# Substitutions in a minibinder directed at a barstar domain protein

The target is a barstar (barnase inhibitor) domain-containing protein from Betaproteobacteria, with the sequence: MSSTDLKNILSSDLPRGIYWLNSHASVTDLSKLARLKGMAFFHLEGQKIEGKEQFLNHASIAMKFPSHFGKNWDAFYDCITDMGWVSADGYCIYFDHTDAFAEHHESELETVIELFEDAIDFWKREGQSMLVLFSGAHKPEGMKSI

The starting design is a 68-residue minibinder of two helices: NKEKEKAKKKLRQFLYKQLPKILRNVKKVVKAIAEIIGGEEGKKFVEKVEKFLEKIKEIILEEIDKLL

Backbone model:
């Protein structure tokens, strides 16, 4: 299910920001919408992620990080502010089903959010779009939902 | 010249990446200090310092945008 707000964000000239979806979205629908804007689409399958190590492993595969990826937060940040192996007019990341991660390792999920926020700001200054979408039952305090 | 402008762009991108990293590490130290202080005083300390760090970040980034 996609909302009118989500379609409006993806229809803008430079889709960017970090948002919590009030309901799970179709990965297929999101991928199609992102591709229409020329954006790369990456799905982080939250059902497989309960903590930092699983997140870094999964993200490296899903986002096709270089083989020398160092599997730590600084290396993750370096990769999401590089993206040089991706040929696209922007980046859309959907991290669904975040409940296990939030329940067991809330501070590490907060770290992921902070790193994406910093990356979004980086790409904004470079004139590039980065859109990061989350879903799950336990939205972090202060995060904008759509 | 073209070489100078290329070097400026690389430096700008480096600083854009590094400043958030530095500030995240400072925030970790601030939170550790707040844990020792404890209670409402610790919370007020974190709030004040993080607000100050955000302001400093904005100033530095604006100057980088102007200069590079």
């Amino acid at each position: 299910m996609s909302s009118t707000d989500l379609k409006n964000i993806l229809s803008s000239d430079l889709p960017r920001g970090i948002y919590w979806l009030n309901s799970h979205a179709s990965v297929t629908d999101l991928s199609k919408l992102a591709r229409l804007k020329g954006m790369a689409f990456f799905h982080l399958e939250g059902q497989k992620i309960e903590g930092k190590e699983q997140f870094l492993n999964h993200a490296s595969i899903a986002m096709k990080f270089p083989s020398h990826f160092g599997k730590n937060w600084d290396a993750f940040y370096d990769c999401i502010t590089d993206m040089g192996w991706v040929s696209a007019d922007g980046y859309c990341i959907y991290f669904d089903h975040t409940d296990a991660f939030a329940e067991h390792h809330e501070s590490e999920l907060e770290t992921v959010i902070e790193l994406f926020e910093d990356a979004i700001d980086f790409w904004k200054r470079e004139g590039q779009s980065m859109l990061v979408l989350f879903s799950g039952a336990h939205k972090p305090e202060g995060m904008k939902s759509i | 010249n073209k070489e100078k402008e290329k070097a400026k762009k690389k430096l700008r991108q480096f600083l854009y990446k590094q400043l958030p990293k530095i500030l995240r590490n400072v925030k970790k130290v601030v939170k550790a200090i707040a844990e020792i202080i404890g209670g409402e005083e610790g919370k007020k300390f974190v709030e004040k310092v993080e607000k100050f760090l955000e302001k400093i970040k904005e100033i530095i980034l604006e100057e980088i945008d102007k200069l590079l």

The site is helical and strongly acidic. The target presents Asp74, Asp78, Asp82, Glu114, Asp118, Asp121 and Glu126, together with the uncharged Tyr77, Thr81, Leu115 and Phe122 and the basic Arg125. The starting binder meets this surface mainly through its first helix, while its second helix reaches target Arg125.

All structures and changes in binding described here are computed, not measured. Each candidate carries substitutions in the template, the best binder up to that point, and is compared with it.

## K31R

The expectation is that K31R leaves binding unchanged. Binder Lys31, in the first helix, has no persistent contact with the target, and the arginine only grazes target Glu114. The template is kept.

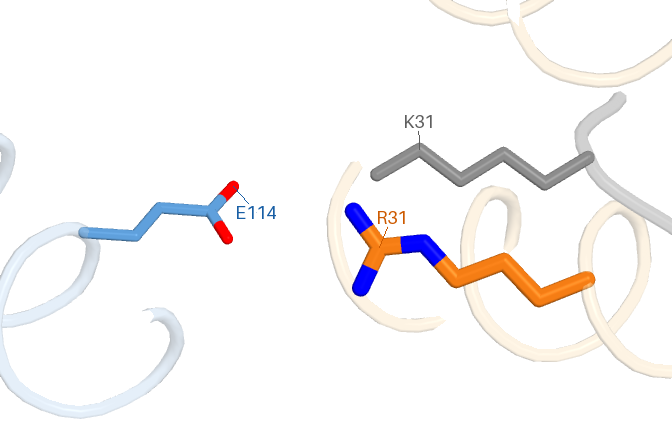
K31R near target Glu114, with the old side chain in gray, the new one in orange and target residues in blue. The close-ups each come from a single predicted structure, whose polar contacts are dashed; the text counts only contacts that most of the models share.

## K17R

Modeling suggests that with K17R the binder retains its affinity. Binder Lys17, in the first helix, rests against target Thr81 and Phe122 and hydrogen-bonds to the Thr81 backbone. Arginine preserves this, reaches target Tyr77 and adds a hydrogen bond to the Thr81 side chain. These additions bring no evident gain, and the template stands.

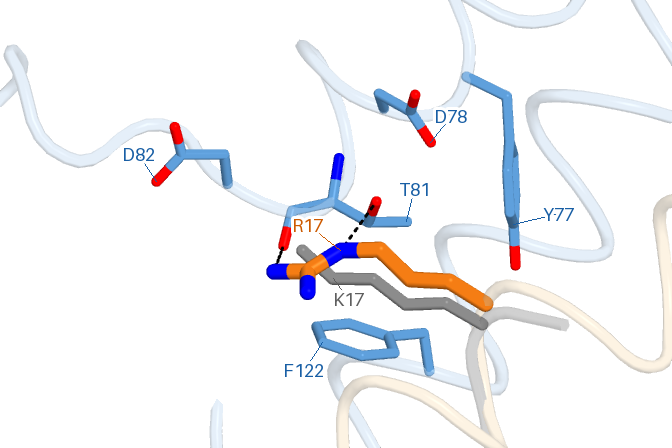
K17R with target Tyr77, Thr81 and Phe122.

## L61R

Carrying L61R, the binder forms an interaction predicted to match that of the template. Leu61, in the second helix, lies against target Arg125. Arginine keeps that contact and forms a salt bridge with target Asp121, but also sets its positive charge beside Arg125. Attraction and repulsion may cancel, and Leu61 stays.

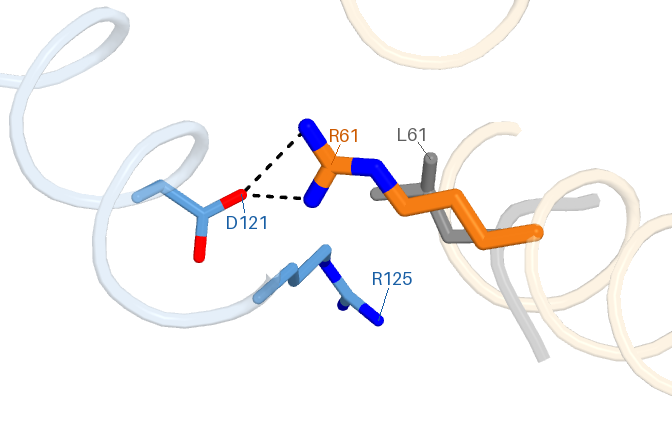
L61R with target Asp121 and Arg125.

## P20Y

Predicted binding after P20Y is better than that of the template. Binder Pro20, midway along the first helix, touches only target Asp118. Tyrosine extends to target Tyr77, Asp121 and Phe122 and hydrogen-bonds to Asp121. Elsewhere, binder Lys57 and Glu58 gain salt bridges with target Asp121 and Arg125, respectively, and binder Gln13 reaches Phe122, while binder Lys27 loses its bridge to target Glu114. The ring probably fills space that proline leaves empty, and removing proline may also regularize the helix. This candidate becomes the template.

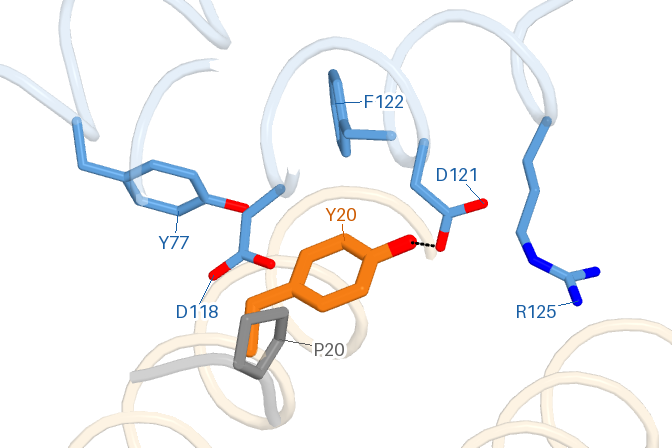
P20Y with target Tyr77, Asp118, Asp121 and Phe122.

## Y20F

The Y20F variant is predicted to engage the target about as strongly as the template does. Without the hydroxyl, the hydrogen bond to target Asp121 disappears. The ring also leaves target Tyr77, but lies against Asp118, Asp121 and Phe122. This suggests that the aromatic ring matters more here than the hydrogen bond. Tyr20 is retained.

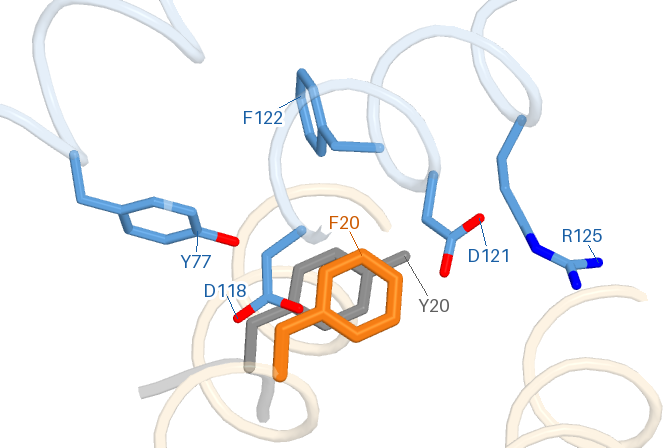
Y20F with target Tyr77, Asp118, Asp121 and Phe122.

## K17R with Tyr20 present

On the present template, the computed verdict on K17R is that it is beneficial. Arginine keeps the lysine's contacts with target Tyr77, Thr81 and Phe122, including the backbone hydrogen bond, and extends to Asp78, although binder Asp65 loses its salt bridge with target Arg125. The same substitution was neutral before P20Y, so Tyr20 may seat the helix in a way that suits the broader guanidinium group. Arg17 is carried forward.

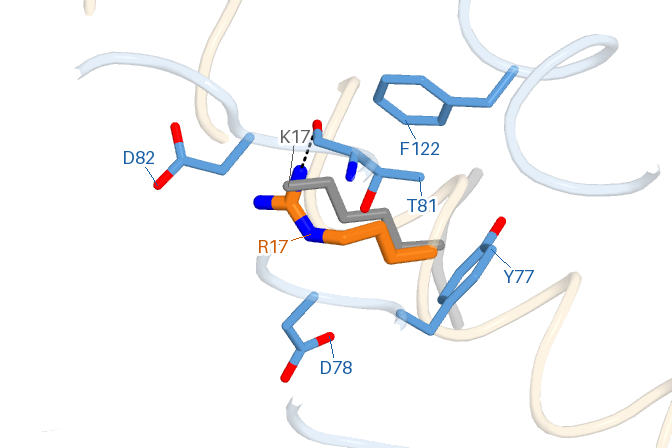
K17R with target Tyr77, Asp78, Thr81 and Phe122.

## R17H

R17H is expected to weaken binding greatly. Histidine touches only target Tyr77, giving up Asp78, Thr81, Phe122 and the backbone hydrogen bond. Binder Gln13 and Lys21 also lose their packing with target Glu126 and Tyr77, respectively, although the bridge from binder Asp65 returns. Histidine is shorter than lysine or arginine and mostly uncharged, so it probably lacks both the reach and the charge suited to this position. Arg17 remains.

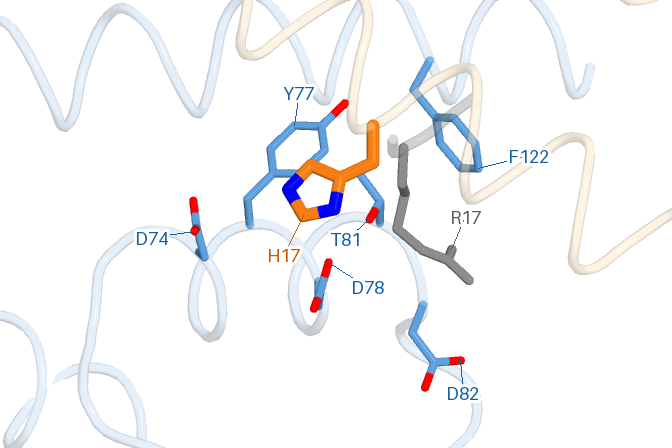
R17H with target Tyr77, Asp78, Thr81 and Phe122.

## N25A/K31R/E35K

Modeling suggests that with N25A/K31R/E35K the binder gains affinity. Binder residue 31 goes from grazing target Glu114 to forming a salt bridge with it, while positions 25 and 35, also in the first helix, stay clear of the target. Alanine favors helices, and E35K makes the binder more positive toward an acidic site. Since K31R alone was neutral on the starting design, the gain cannot be assigned to the bridge alone. All three substitutions enter the template.

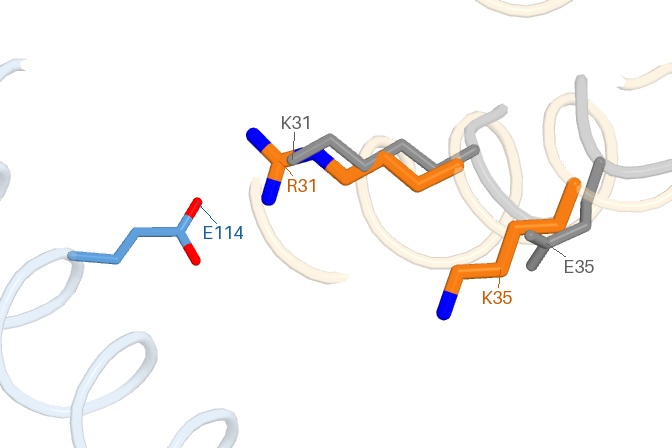
K31R and E35K, with target Glu114.

## L67A

Carrying L67A, the binder is predicted to hold the target about as firmly as the template does. Neither side chain at this position, near the end of the second helix, engages the target. Binder Tyr20 gains a hydrogen bond to target Arg125, binder Arg17 loses one to the side chain of target Thr81, and binder Lys57 approaches the like charge of Arg125. These shifts have no apparent net effect, and Leu67 is kept.

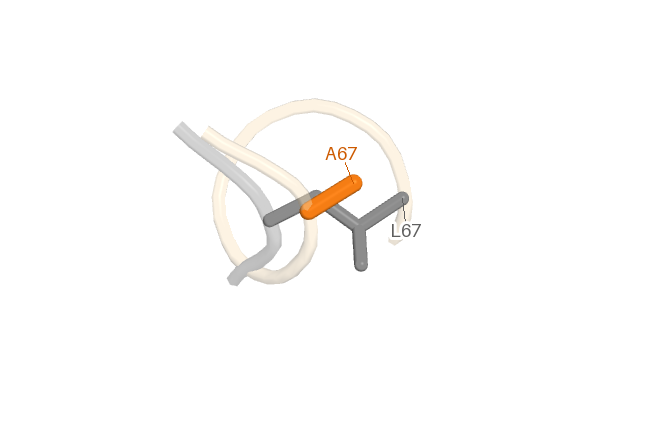
L67A, with no target residue close enough to be drawn.

## L11I/Y20F/I22A/L61V

Predicted binding after L11I/Y20F/I22A/L61V is worse than that of the template. Binder Phe20 lacks the hydrogen bond to target Asp121 and trades contact with Asp118 for Phe122. Binder Val61 still meets target Arg125, positions 11 and 22 remain off the interface, and binder Arg24 loses contact with target Glu114. Y20F alone was tolerated earlier, and the contacts do not single out a cause. The template is unchanged.

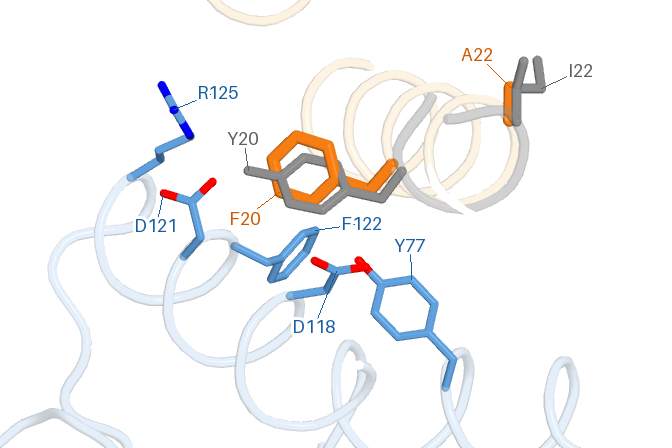
Y20F and I22A, with target Tyr77, Asp118, Asp121 and Phe122.

## R12L/R17S/R31K/E62D

The R12L/R17S/R31K/E62D variant is predicted to engage the target far less strongly than the template does. It cannot be placed reliably, so its contacts are unknown. In the template, binder Arg12 and Arg31 form salt bridges with target Glu126 and Glu114, Arg17 hydrogen-bonds to target Thr81, and Glu62 only brushes target Arg125. A short serine at 17 is a plausible liability given R17H, but it is not isolated here. The candidate is discarded.

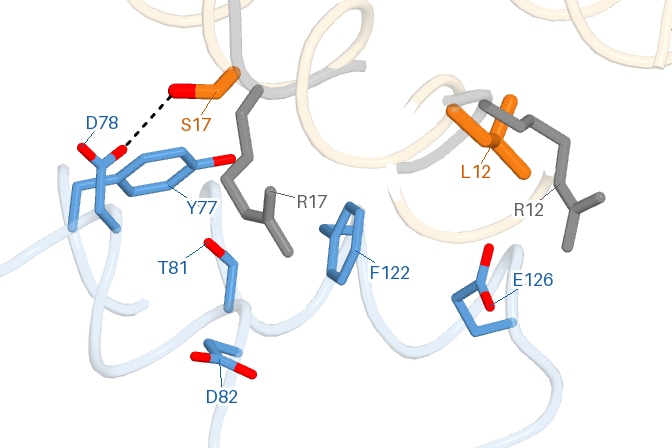
R17S and R12L, with target Tyr77, Thr81, Phe122 and Glu126.

## R12E/K21L/R31L

The computed verdict on R12E/K21L/R31L is that it is strongly detrimental. Binder Glu12 touches target Phe122 but faces Glu126 with a like charge. The leucines at 21 and 31 fall out of contact, forfeiting salt bridges to target Asp78 and Glu114. The binder shifts: its Gln13 leaves target Glu126 for Tyr77 and Asp78, and its Arg17 loses the hydrogen bond to the target backbone. Positive charges spread along the helix probably hold it in register on this acidic surface. The template is retained.

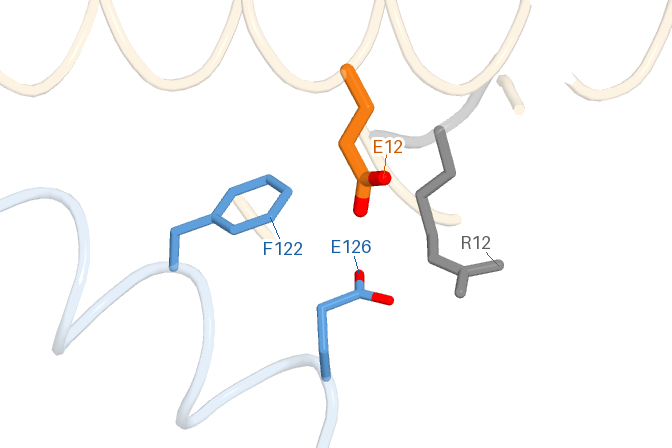
R12E with target Phe122 and Glu126.

## R12D/Y16L/Y20M/L61E

R12D/Y16L/Y20M/L61E is expected to weaken binding severely. No dependable model of the complex emerges. The substitutions put an acid where binder Arg12 paired with target Glu126, and another where Leu61 met target Arg125. They also remove the rings of binder Tyr16, which covered target Phe122 and Arg125, and Tyr20, which covered target Tyr77, Asp118 and Asp121. Any of these could contribute, and none is adopted.

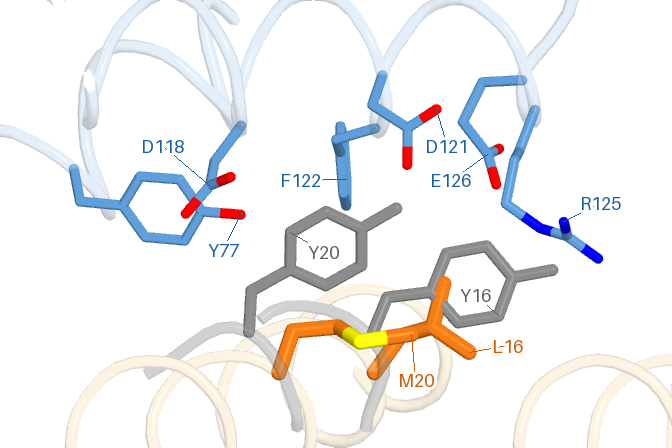
Y20M and Y16L, with the variant laid onto the template's pose, beside target Tyr77, Asp121, Phe122 and Arg125.

## R12H/Y20V/R24V

Modeling suggests that with R12H/Y20V/R24V the binder loses affinity. Binder His12 no longer reaches target Glu126, and Val20 keeps target Tyr77 and Asp118 but loses Asp121. Binder Arg24 had spanned target Tyr77, Glu114, Leu115 and Asp118, with a salt bridge to the last, whereas valine only skims Leu115 and Asp118. Binder Lys9 takes over the bridge to Glu126 and Lys57 moves from Asp121 to Asp118, which may cushion the loss from the shorter side chains. The template stays.

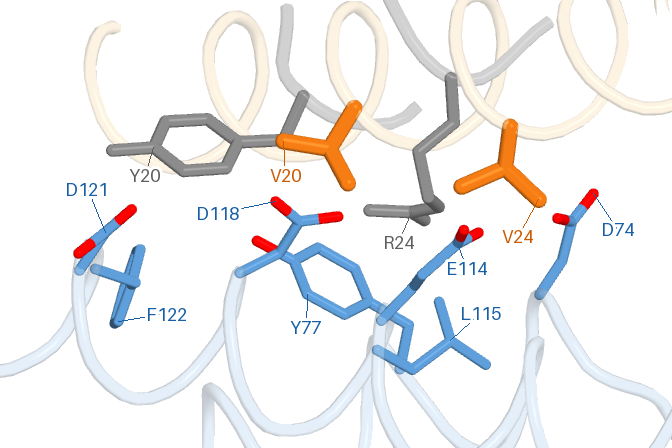
Y20V and R24V, with target Tyr77, Glu114, Leu115, Asp118 and Asp121.

## R12K/K21Y/E58L/E62Q

Carrying R12K/K21Y/E58L/E62Q, the binder forms an interaction predicted to be much weaker than that of the template. Binder Lys12 keeps its charge but only grazes target Glu126. Tyr21 hydrogen-bonds to target Asp74, giving up the lysine's contact with Tyr77 and salt bridge with Asp78. Binder Leu58 cannot pair with target Arg125 as glutamate did, and position 62 remains marginal. The combined loss of salt bridges is a likely cause, and the candidate is set aside.

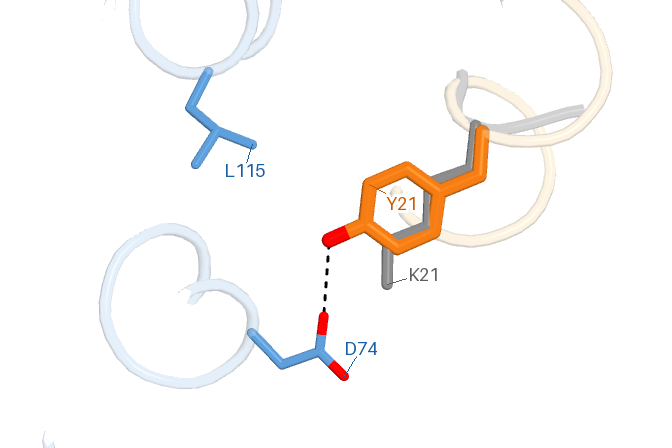
K21Y with target Asp74 and Leu115, the old binder laid onto the new pose.

## L61E

Predicted binding after L61E is far worse than that of the template. Binder Glu61 stays against target Arg125 and gains a salt bridge with it, but binder Glu58 loses its own bridge to that residue, and binder Tyr20 loses its hydrogen bond to target Asp121. The new pairing thus seems merely to replace an existing one. Since arginine here was tolerated and reached Asp121, a negative charge near that aspartate may be the difficulty. Leu61 is kept.

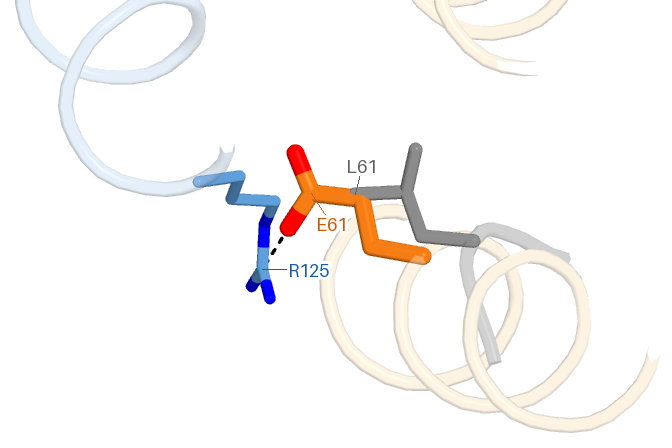
L61E with target Arg125.

## I22A/V26I/E50K/I60V

The I22A/V26I/E50K/I60V variant is predicted to engage the target more strongly than the template does. Positions 22 and 26 in the first helix and 50 and 60 in the second have no lasting contact with the target before or after, so contacts do not explain the gain. Altered packing between the helices or the greater positive charge may contribute. All four substitutions are adopted.

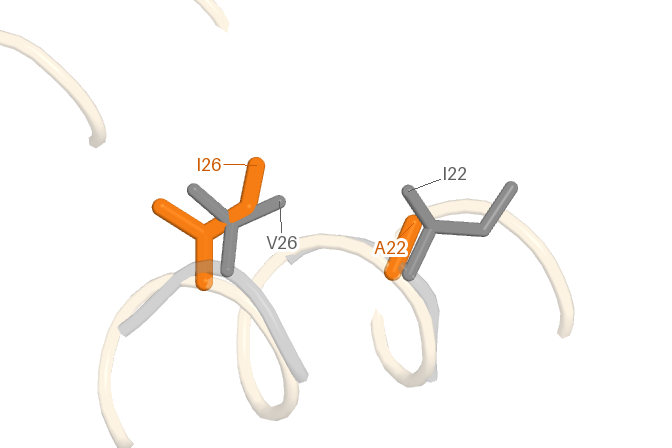
I22A and V26I, with no target residue close enough to be drawn.

## The resulting design and the preferences of the site

The best design overall carries K17R/P20Y/I22A/N25A/V26I/K31R/E35K/E50K/I60V. It has a confidently modeled interface and is predicted to bind far better than the starting design. Its sequence is: NKEKEKAKKKLRQFLYRQLYKALRAIKKVVRAIAKIIGGEEGKKFVEKVKKFLEKIKEIVLEEIDKLL

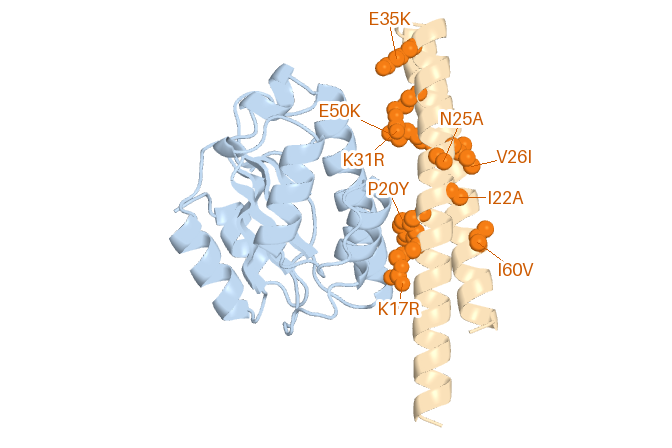
The final complex, with the target in pale blue, the binder in pale orange and side chains that differ from the start as orange spheres.

The predictions favor a first helix with an aromatic residue at 20, covering target Tyr77, Asp118 and Asp121, and a long basic residue at 17, preferably arginine, reaching the backbone of target Thr81. These preferences rest on single substitutions. Grouped substitutions also support basic residues at binder positions 12, 21, 24 and 31, paired respectively with target Glu126, Asp78, Asp118 and Glu114. Binder Gln13 and Tyr16 cover target Phe122, although neither is tested alone.

On the second helix, the modeled interface pairs binder Lys57 with target Asp121 and surrounds target Arg125 with binder Glu58, Leu61 and Asp65. The predictions disfavor glutamate at 61, proline at 20, short side chains at 17, and combinations that strip basic or aromatic residues from the binding face. They favor preserving this arrangement as a whole, since an added salt bridge does not by itself ensure better predicted binding.